Client: The target is a bacterial four helix bundle protein: MFKFETLKVWHKSVEFADTMISIADSLPQKYQYSFGDQLRRAALSVPNNIAEASGRRAGKEAKNLFNISKGSVYEGVNILVILSKRKLVNWEIFNREQVYFLAEEISKMLTALIK

The starting nanobody, numbered sequentially, is: QVQLQESGGGLVQPGGSLRLSCAASGFTFSNAVMSWVRQAPGEGREWVSSIISSSGLIYYADSVKGRFTIARDNVKNTLYLLMDSLKSDDTAVYYCARLELGGNGNVSWGQGTQVTVSS

The predicted pose of the binder on its target:
């Protein structure tokens, strides 16, 4: 078991990433190489930076990676807001409130890790 | 070609239980988000629960959490909603819905099944 597998924030970030990738996969095909690709990259960046930070020594490098992860949460949410304004997300299926709550939880946990 | 058929609704007393089924054909669950959505008389649709096919992650609305259980049988291509501790506020038509992933993002809806919790 790797160290990051013990972190609650990492488990929540995998849930977040999976949901964001599913939303990307639901987009019409003409958006797959634009919004879809950007959303997938932001989604994966969240858990990836948490996992990398856990493999580094405590200190500035780890905190910087947690900060990058938090930025990726904001990037993912920003893309969702844009997609929502274009009516490209099926919020009857994905439930906006629960997705945004998960993003907020992760952001708060990362803030605590950054200090 | 996608077809969703709900069943298992009915009249039940408060505190009772029901199991809803959604028989699906024309697709497999592997590329879908499967959901239960309900609509009470004179109200908009309220999301109840979803299973995301890629991970098997399950989400519930706060109003049903701890009382309802979503499940699926990938061999029978059937989605279930096990409803326990039913309340009068659960009275609604319950719809099964399928959101396609990895394609055009189409949503398919069933016809619905009526659940009535006696007052």
């Amino acid at each position: 078991m790797f160290k990051f597998e013990t972190l609650k924030v990492w488990h929540k970030s995998v849930e977040f990433a999976d949901t964001m990738i599913s939303i990307a996969d639901s987009l019409p095909q003409k958006y797959q190489y634009s919004f879809g690709d950007q959303l997938r990259r932001a989604a994966l960046s969240v858990p990836n930076n948490i996992a990398e930070a856990s493999g580094r020594r405590a200190g500035k490098e780890a905190k910087n990676l947690f900060n990058i992860s938090k930025g990726s949460v904001y990037e993912g949410v920003n893309i969702l807001v844009i997609l929502s304004k274009r009516k490209l997300v099926n919020w009857e299926i994905f439930n906006r409130e629960q997705v945004y709550f998960l993003a907020e939880e992760i952001s708060k946990m990362l803030t605590a890790l950054i200090k | 070609q996608v077809q969703l058929q709900e069943s298992g609704g009915g009249l039940v007393q408060p505190g009772g239980s029901l199991r809803l089924s959604c028989a699906a054909s024309g697709f497999t669950f592997s590329n879908a988000v499967m959901s239960w959505v309900r609509q009470a008389p004179g109200e908009g649709r309220e999301w109840v629960s979803s299973i995301i096919s890629s991970s098997g992650l399950i989400y519930y609305a706060d109003s049903v959490k701890g009382r309802f259980t979503i499940a699926r049988d990938n061999v029978k291509n059937t989605l279930y909603l096990l409803m326990d501790s039913l309340k009068s506020d659960d009275t609604a038509v319950y719809y099964c819905a399928r959101l396609e992933l990895g394609g055009n993002g189409n949503v398919s809806w069933g016809q619905g099944t009526q659940v009535t919790v006696s007052s």

Consultant: All structures and binding effects here are predictions, not measurements.

Client: Tell me if S54->A + E100->D + G102->E in the binder compromises binding.

Consultant: Yes, severely, according to the prediction. In the template, our best design so far, S54 and E100 only graze target S22 and S26, respectively, while G102 in CDR3 makes a backbone-to-backbone hydrogen bond with target D25. Glycine's flexibility may help that bond form, but the mutant has no reliable pose to check.

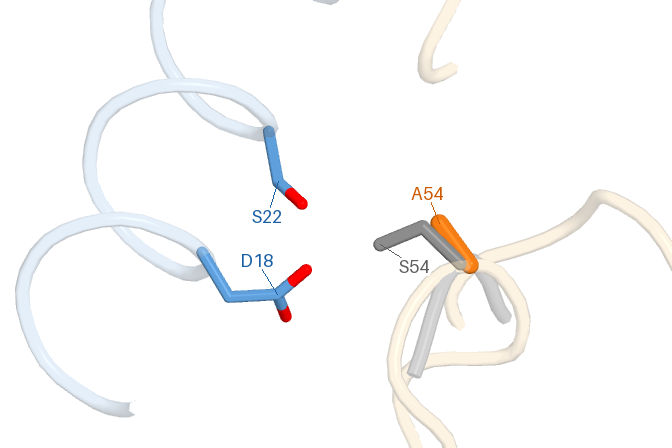
S54->A overlaid on the template's pose, with the old side chain gray, the new one orange, and target D18 and S22 blue. In every panel, a dashed line is a polar contact in that particular model; some don't hold up in repeat predictions, and the text doesn't count them.

Client: Is binding gained or reduced with S54->R + G103->H?

Consultant: Greatly reduced, as modelled. Binder S54 lies beside target S22, and G103 brushes target D25, L27 and Q29. Larger side chains might crowd these edges, though the mutant's placement is uncertain.

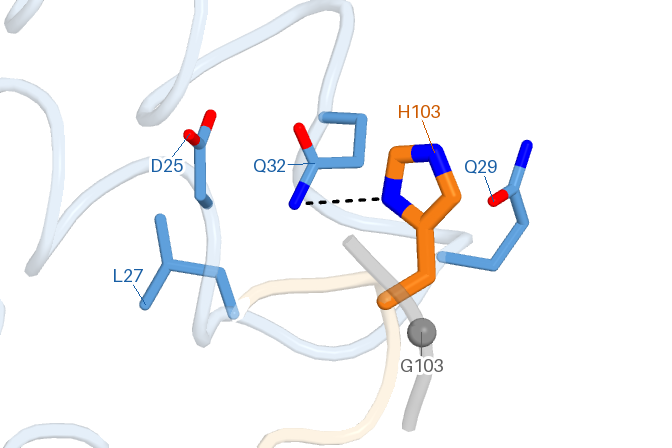
G103->H beside target D25, L27 and Q29.

Client: I'm thinking about L99->A + L101->Y + G103->L. Worth it?

Consultant: Probably not; binding is predicted to fall sharply. Binder L99 rests against target S26, N90, I93 and F94, and L101 against target D25 and S26. Alanine would surrender much of L99's hydrophobic surface, but any of these CDR3 changes could contribute.

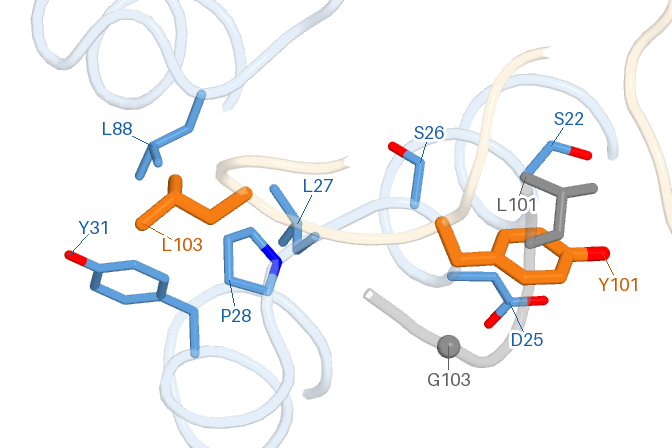
L101->Y + G103->L on the template's pose, near target D25, S26 and L27.

Client: Does the S55->E + Y59->H mutant hold the target more tightly?

Consultant: Seemingly not; its predicted grip loosens. In the template's CDR2, S55 hydrogen-bonds to target D18 and Y59 to target T19. Glutamate might repel the aspartate, and the shorter histidine might miss the threonine.

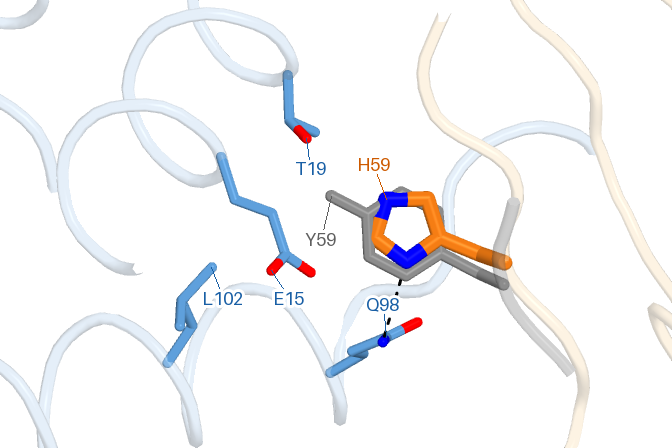
Y59->H near target E15 and T19.

Client: Tell me if S35->M + L57->K + L99->F compromises binding.

Consultant: Yes, a large loss is expected. Binder L57 leans on target D18, while S35 and L99 both border target I93. Lysine could suit the aspartate, but methionine and phenylalanine may overfill the space around the isoleucine.

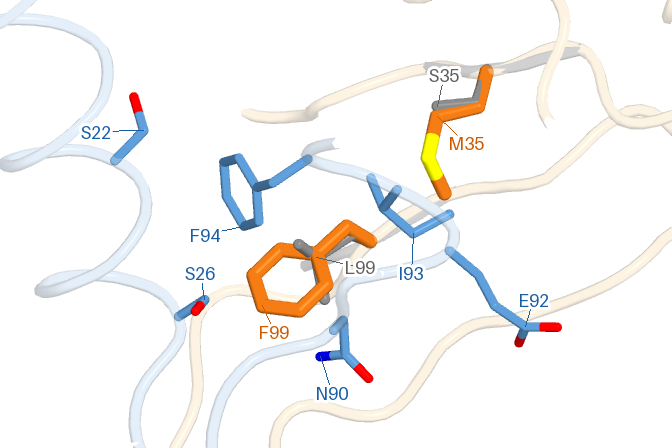
S35->M + L99->F on the template's pose, near target I93 and F94.

Client: Is binding gained or reduced with S54->D + G102->S?

Consultant: Predicted binding is much reduced. Aspartate brings negative charge toward target D18, and serine may restrict the backbone that bonds to target D25. Without a dependable pose, both explanations are tentative.

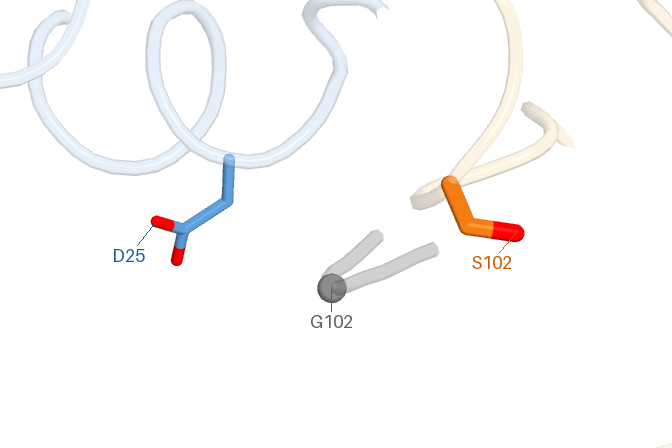
G102->S on the template's pose, beside target D25.

Client: Would L99->S + N104->D be worthwhile?

Consultant: Probably not; a steep drop is predicted. Binder N104 only skims target S26 and P28. The likelier cost is swapping leucine for small, polar serine against target I93 and F94, though the effects aren't separated.

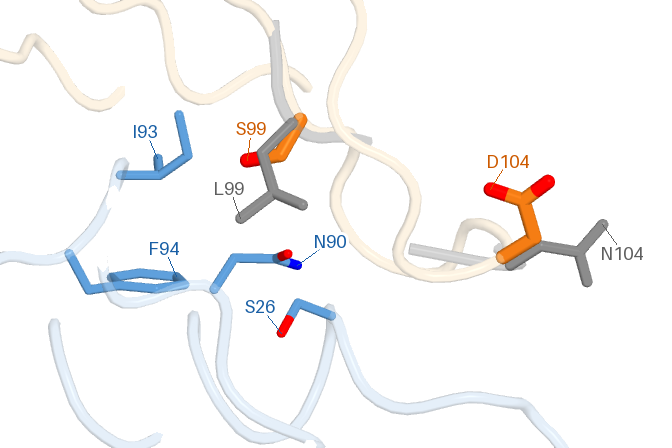
L99->S + N104->D on the template's pose, with target S26, I93 and F94.

Client: Does F29->S + M34->E + L99->E tighten the hold?

Consultant: Apparently not; the modelled hold weakens. Binder F29 and M34, in CDR1, make no lasting target contact. Glutamate at 99 would put a charge against hydrophobic target I93 and F94, where shedding its water is probably costly.

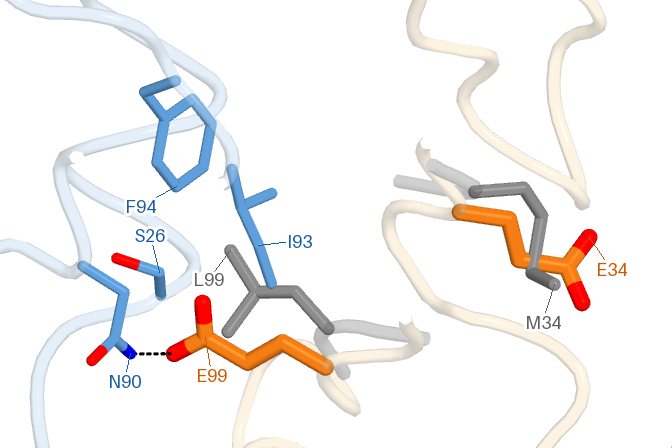
M34->E + L99->E with target N90, I93 and F94.

Client: Tell me if A97->F + L99->E compromises binding.

Consultant: Yes, heavily, in the prediction. Binder A97 just reaches target I93. A ring there might crowd the same patch where glutamate replaces leucine's nonpolar contact.

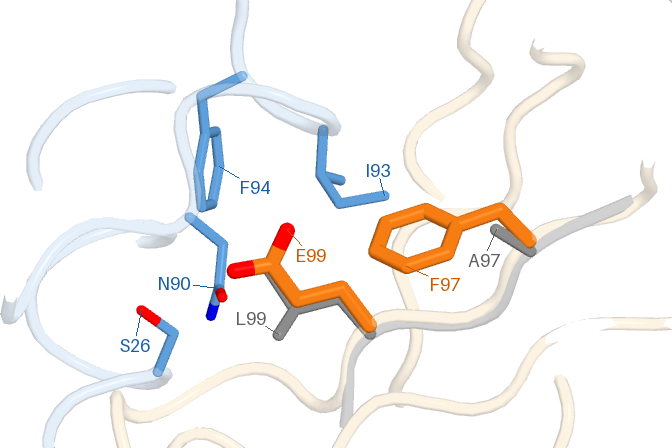
A97->F + L99->E on the template's pose, near target I93 and F94.

Client: Is binding gained or reduced with S35->H + Y59->L?

Consultant: Reduced, by a wide computed margin. Leucine lacks the hydroxyl that lets binder Y59 bond to target T19, and histidine may be too bulky where S35 grazes target I93.

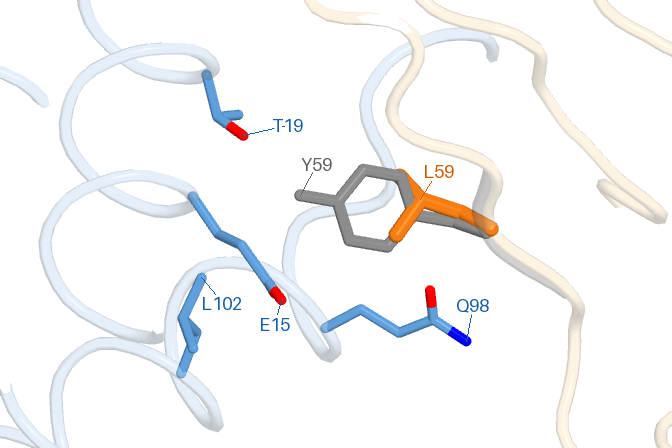
Y59->L on the template's pose, near target E15 and T19.

Client: I'm considering V33->I + L57->R + L99->A. Worth it?

Consultant: Probably not; expect far weaker binding. Binder V33 and L99 share target I93 and F94. Isoleucine's extra carbon may not replace what alanine removes, and any attraction between arginine and target D18 appears insufficient.

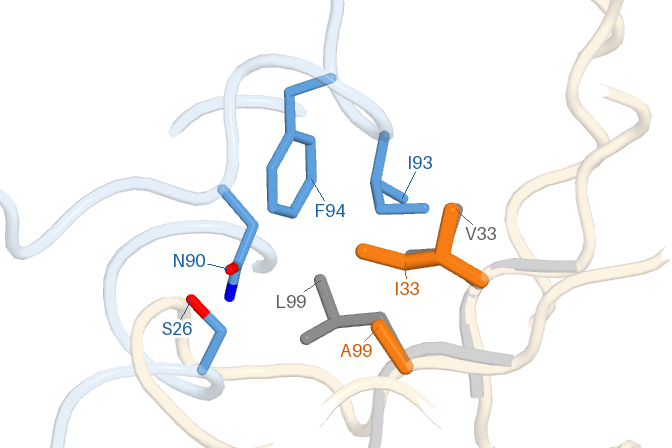
V33->I + L99->A on the template's pose, near target I93 and F94.

Client: Does the I52->Q + L99->Q mutant hold on more tightly?

Consultant: Seemingly not; its computed grip is far looser. Binder I52 sits against target S22, and L99 against the target's I93 and F94 patch. Both side chains become polar amides, which may find no compensating hydrogen bonds.

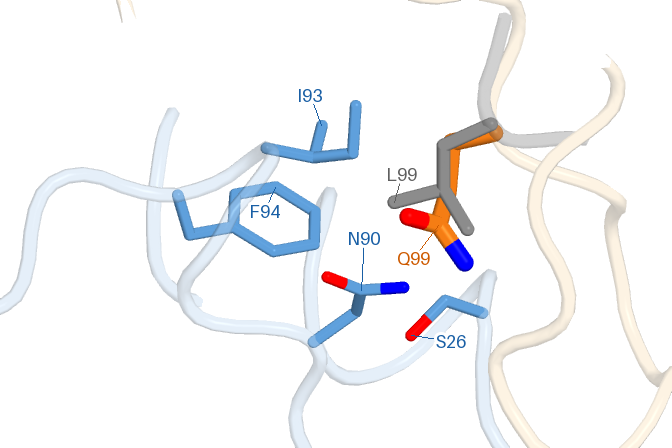
L99->Q among target S26, N90, I93 and F94.

Client: Tell me if S50->F + L99->Q compromises binding.

Consultant: Yes, predicted binding suffers badly. Binder S50 lightly touches target I93, so phenylalanine may not fit, while glutamine again replaces a hydrophobic contact. As with the preceding mutants, no trustworthy pose confirms this, and the starting design remains the template.

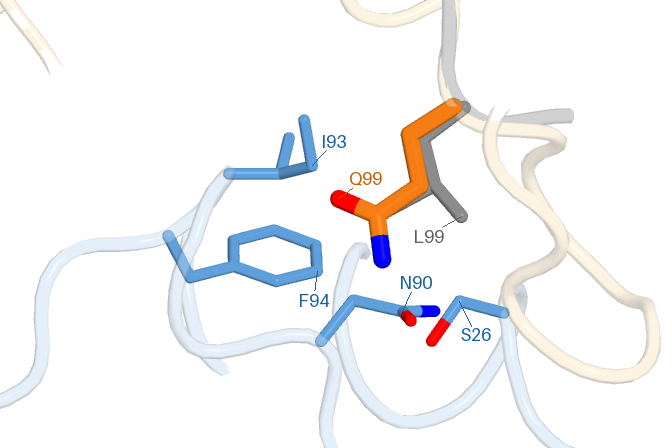
L99->Q on the template's pose, near target I93 and F94.

Client: Is binding gained or reduced with M34->E + V107->L?

Consultant: Gained, and the predicted gain is large. Binder V107 contacts target N90 and I93; leucine keeps only I93, which the binder's framework W47 now also meets. Position 34 has no stable target contact before or after. A snugger hydrophobic enclosure of target I93 is plausible, but neither change is isolated. Both enter the template.

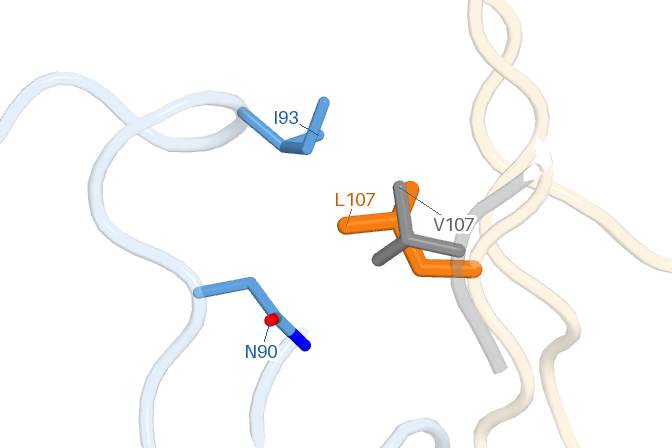
V107->L beside target N90 and I93.

Client: What about S50->I + G102->L? Worth it?

Consultant: Probably not; modelled binding falls steeply. Isoleucine turns a glancing contact with target I93 into packing against I93 and F94. Leucine keeps the backbone bond to target D25 and adds packing there. These contacts don't explain the loss.

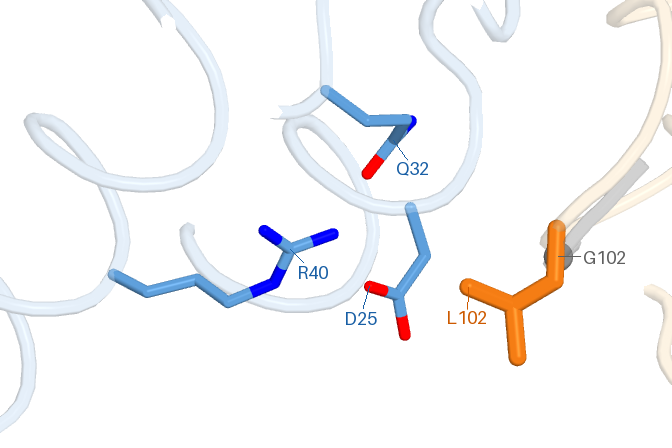
G102->L with target D25, Q32 and R40.

Client: Does L99->W + N104->H + L107->N give a tighter hold?

Consultant: Seemingly not; a much weaker one is predicted. Both template leucines touch target I93, while N104 now skims target P28 and Q29. Tryptophan may be too large and asparagine too polar for the isoleucine's surroundings, though the pose is unresolved.

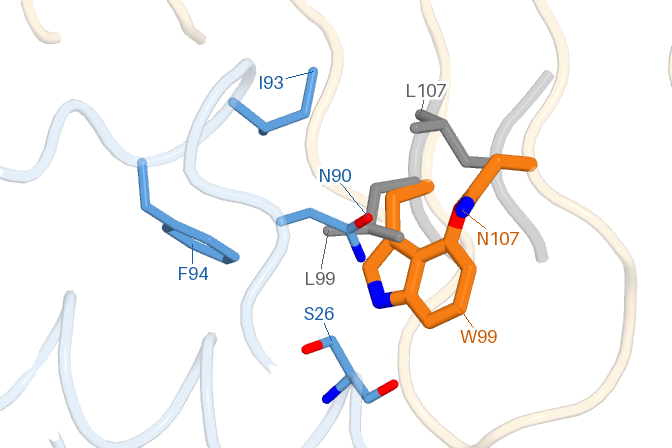
L99->W + L107->N on the template's pose, near target N90, I93 and F94.

Client: Tell me if L57->F + L99->K compromises binding.

Consultant: Yes, the computed loss is large. Phenylalanine keeps target D18 and adds V14, but lysine retains only target S26 and I93, losing N90 and F94. Target I93 also loses its packing with binder V33 and a backbone hydrogen bond from binder W47. New bonds from binder S35, S50 and Y59 to the target's backbone apparently cannot compensate.

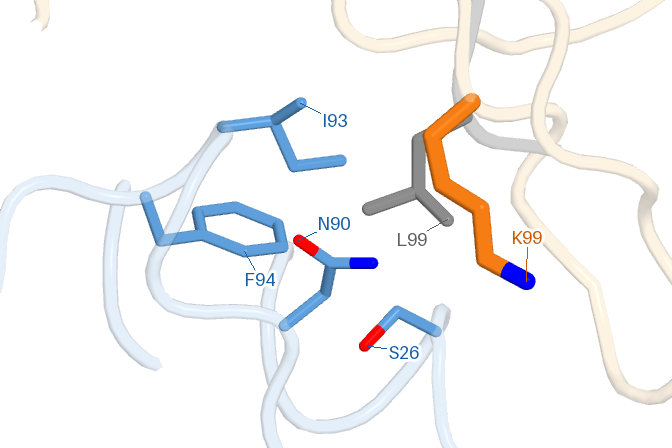
L99->K among target S26, N90, I93 and F94.

Client: Is binding gained or reduced with F29->S + V33->A + I58->T?

Consultant: Gained, the prediction says. Alanine keeps target F94 but releases I93, and binder positions 29 and 58 still make no consistent contact. Binder S50 gains a hydrogen bond to the backbone of target I93, and Y59 to that of target E15. A smaller residue at 33 may let the surfaces settle together, though no single change can be credited. All three join the template.

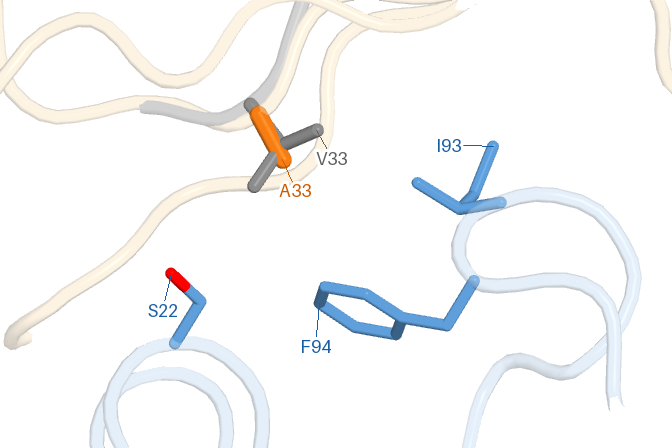
V33->A near target S22, I93 and F94.

Client: I'm thinking about A33->S + L99->I. Worth it?

Consultant: Probably not; binding is predicted to drop greatly. Serine only brushes target I93 and F94, and isoleucine keeps target S26, N90 and F94 but loses I93. Binder W109 picks up that residue, yet the S50 and Y59 bonds to the target's backbone disappear. Added polarity or altered branching may spoil the fit, and the template stays.

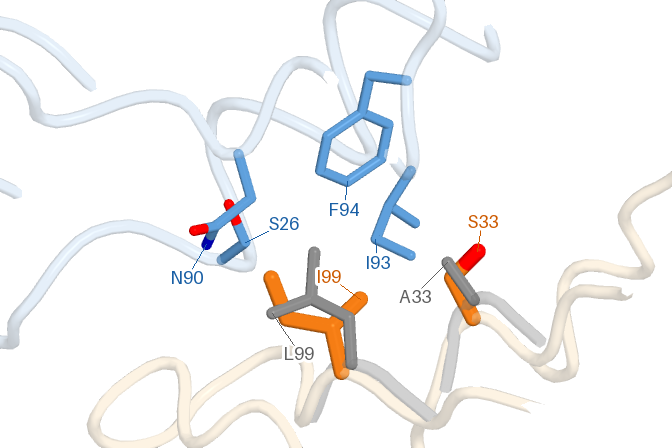
A33->S + L99->I with target S26, N90, I93 and F94.

Client: Which design comes out best?

Consultant: The one carrying F29->S + V33->A + M34->E + I58->T + V107->L, with a confidently modelled interface and far better predicted binding than the start: QVQLQESGGGLVQPGGSLRLSCAASGFTSSNAAESWVRQAPGEGREWVSSIISSSGLTYYADSVKGRFTIARDNVKNTLYLLMDSLKSDDTAVYYCARLELGGNGNLSWGQGTQVTVSS

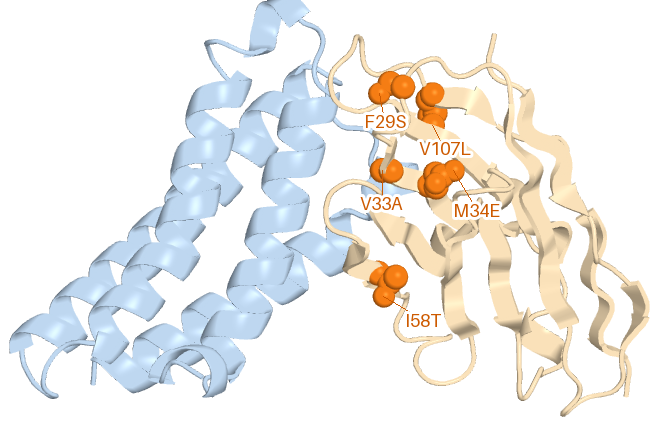
The final complex, with the target pale blue, the binder pale orange and changed side chains as orange spheres.

Client: What does this target want from a binder?

Consultant: The predictions favor a close hydrophobic fit around target I93 and F94: leucines at binder 99 and 107, tryptophan at 47 and a small alanine at 33. Serines suit binder 35 and 50, with S50 and W47 bonding to the backbone of target I93.

Around that core, the favored design has hydroxyls at S55 and Y59 for target D18, with Y59 also reaching the backbone of target E15. Binder L57 and L101 lie along that target helix, and G102 pairs with the backbone of target D25. In the framework, R45 forms a salt bridge with target E92, W109 rests against the same glutamate, and Y60's backbone bonds to target Q98.

The predictions disfavor every mutant that replaces binder L99, Y59 or G102, or enlarges S35 or S50, although those changes always come with others. Avoid adding bulk merely to gain contacts, since more packing can accompany much weaker predicted binding.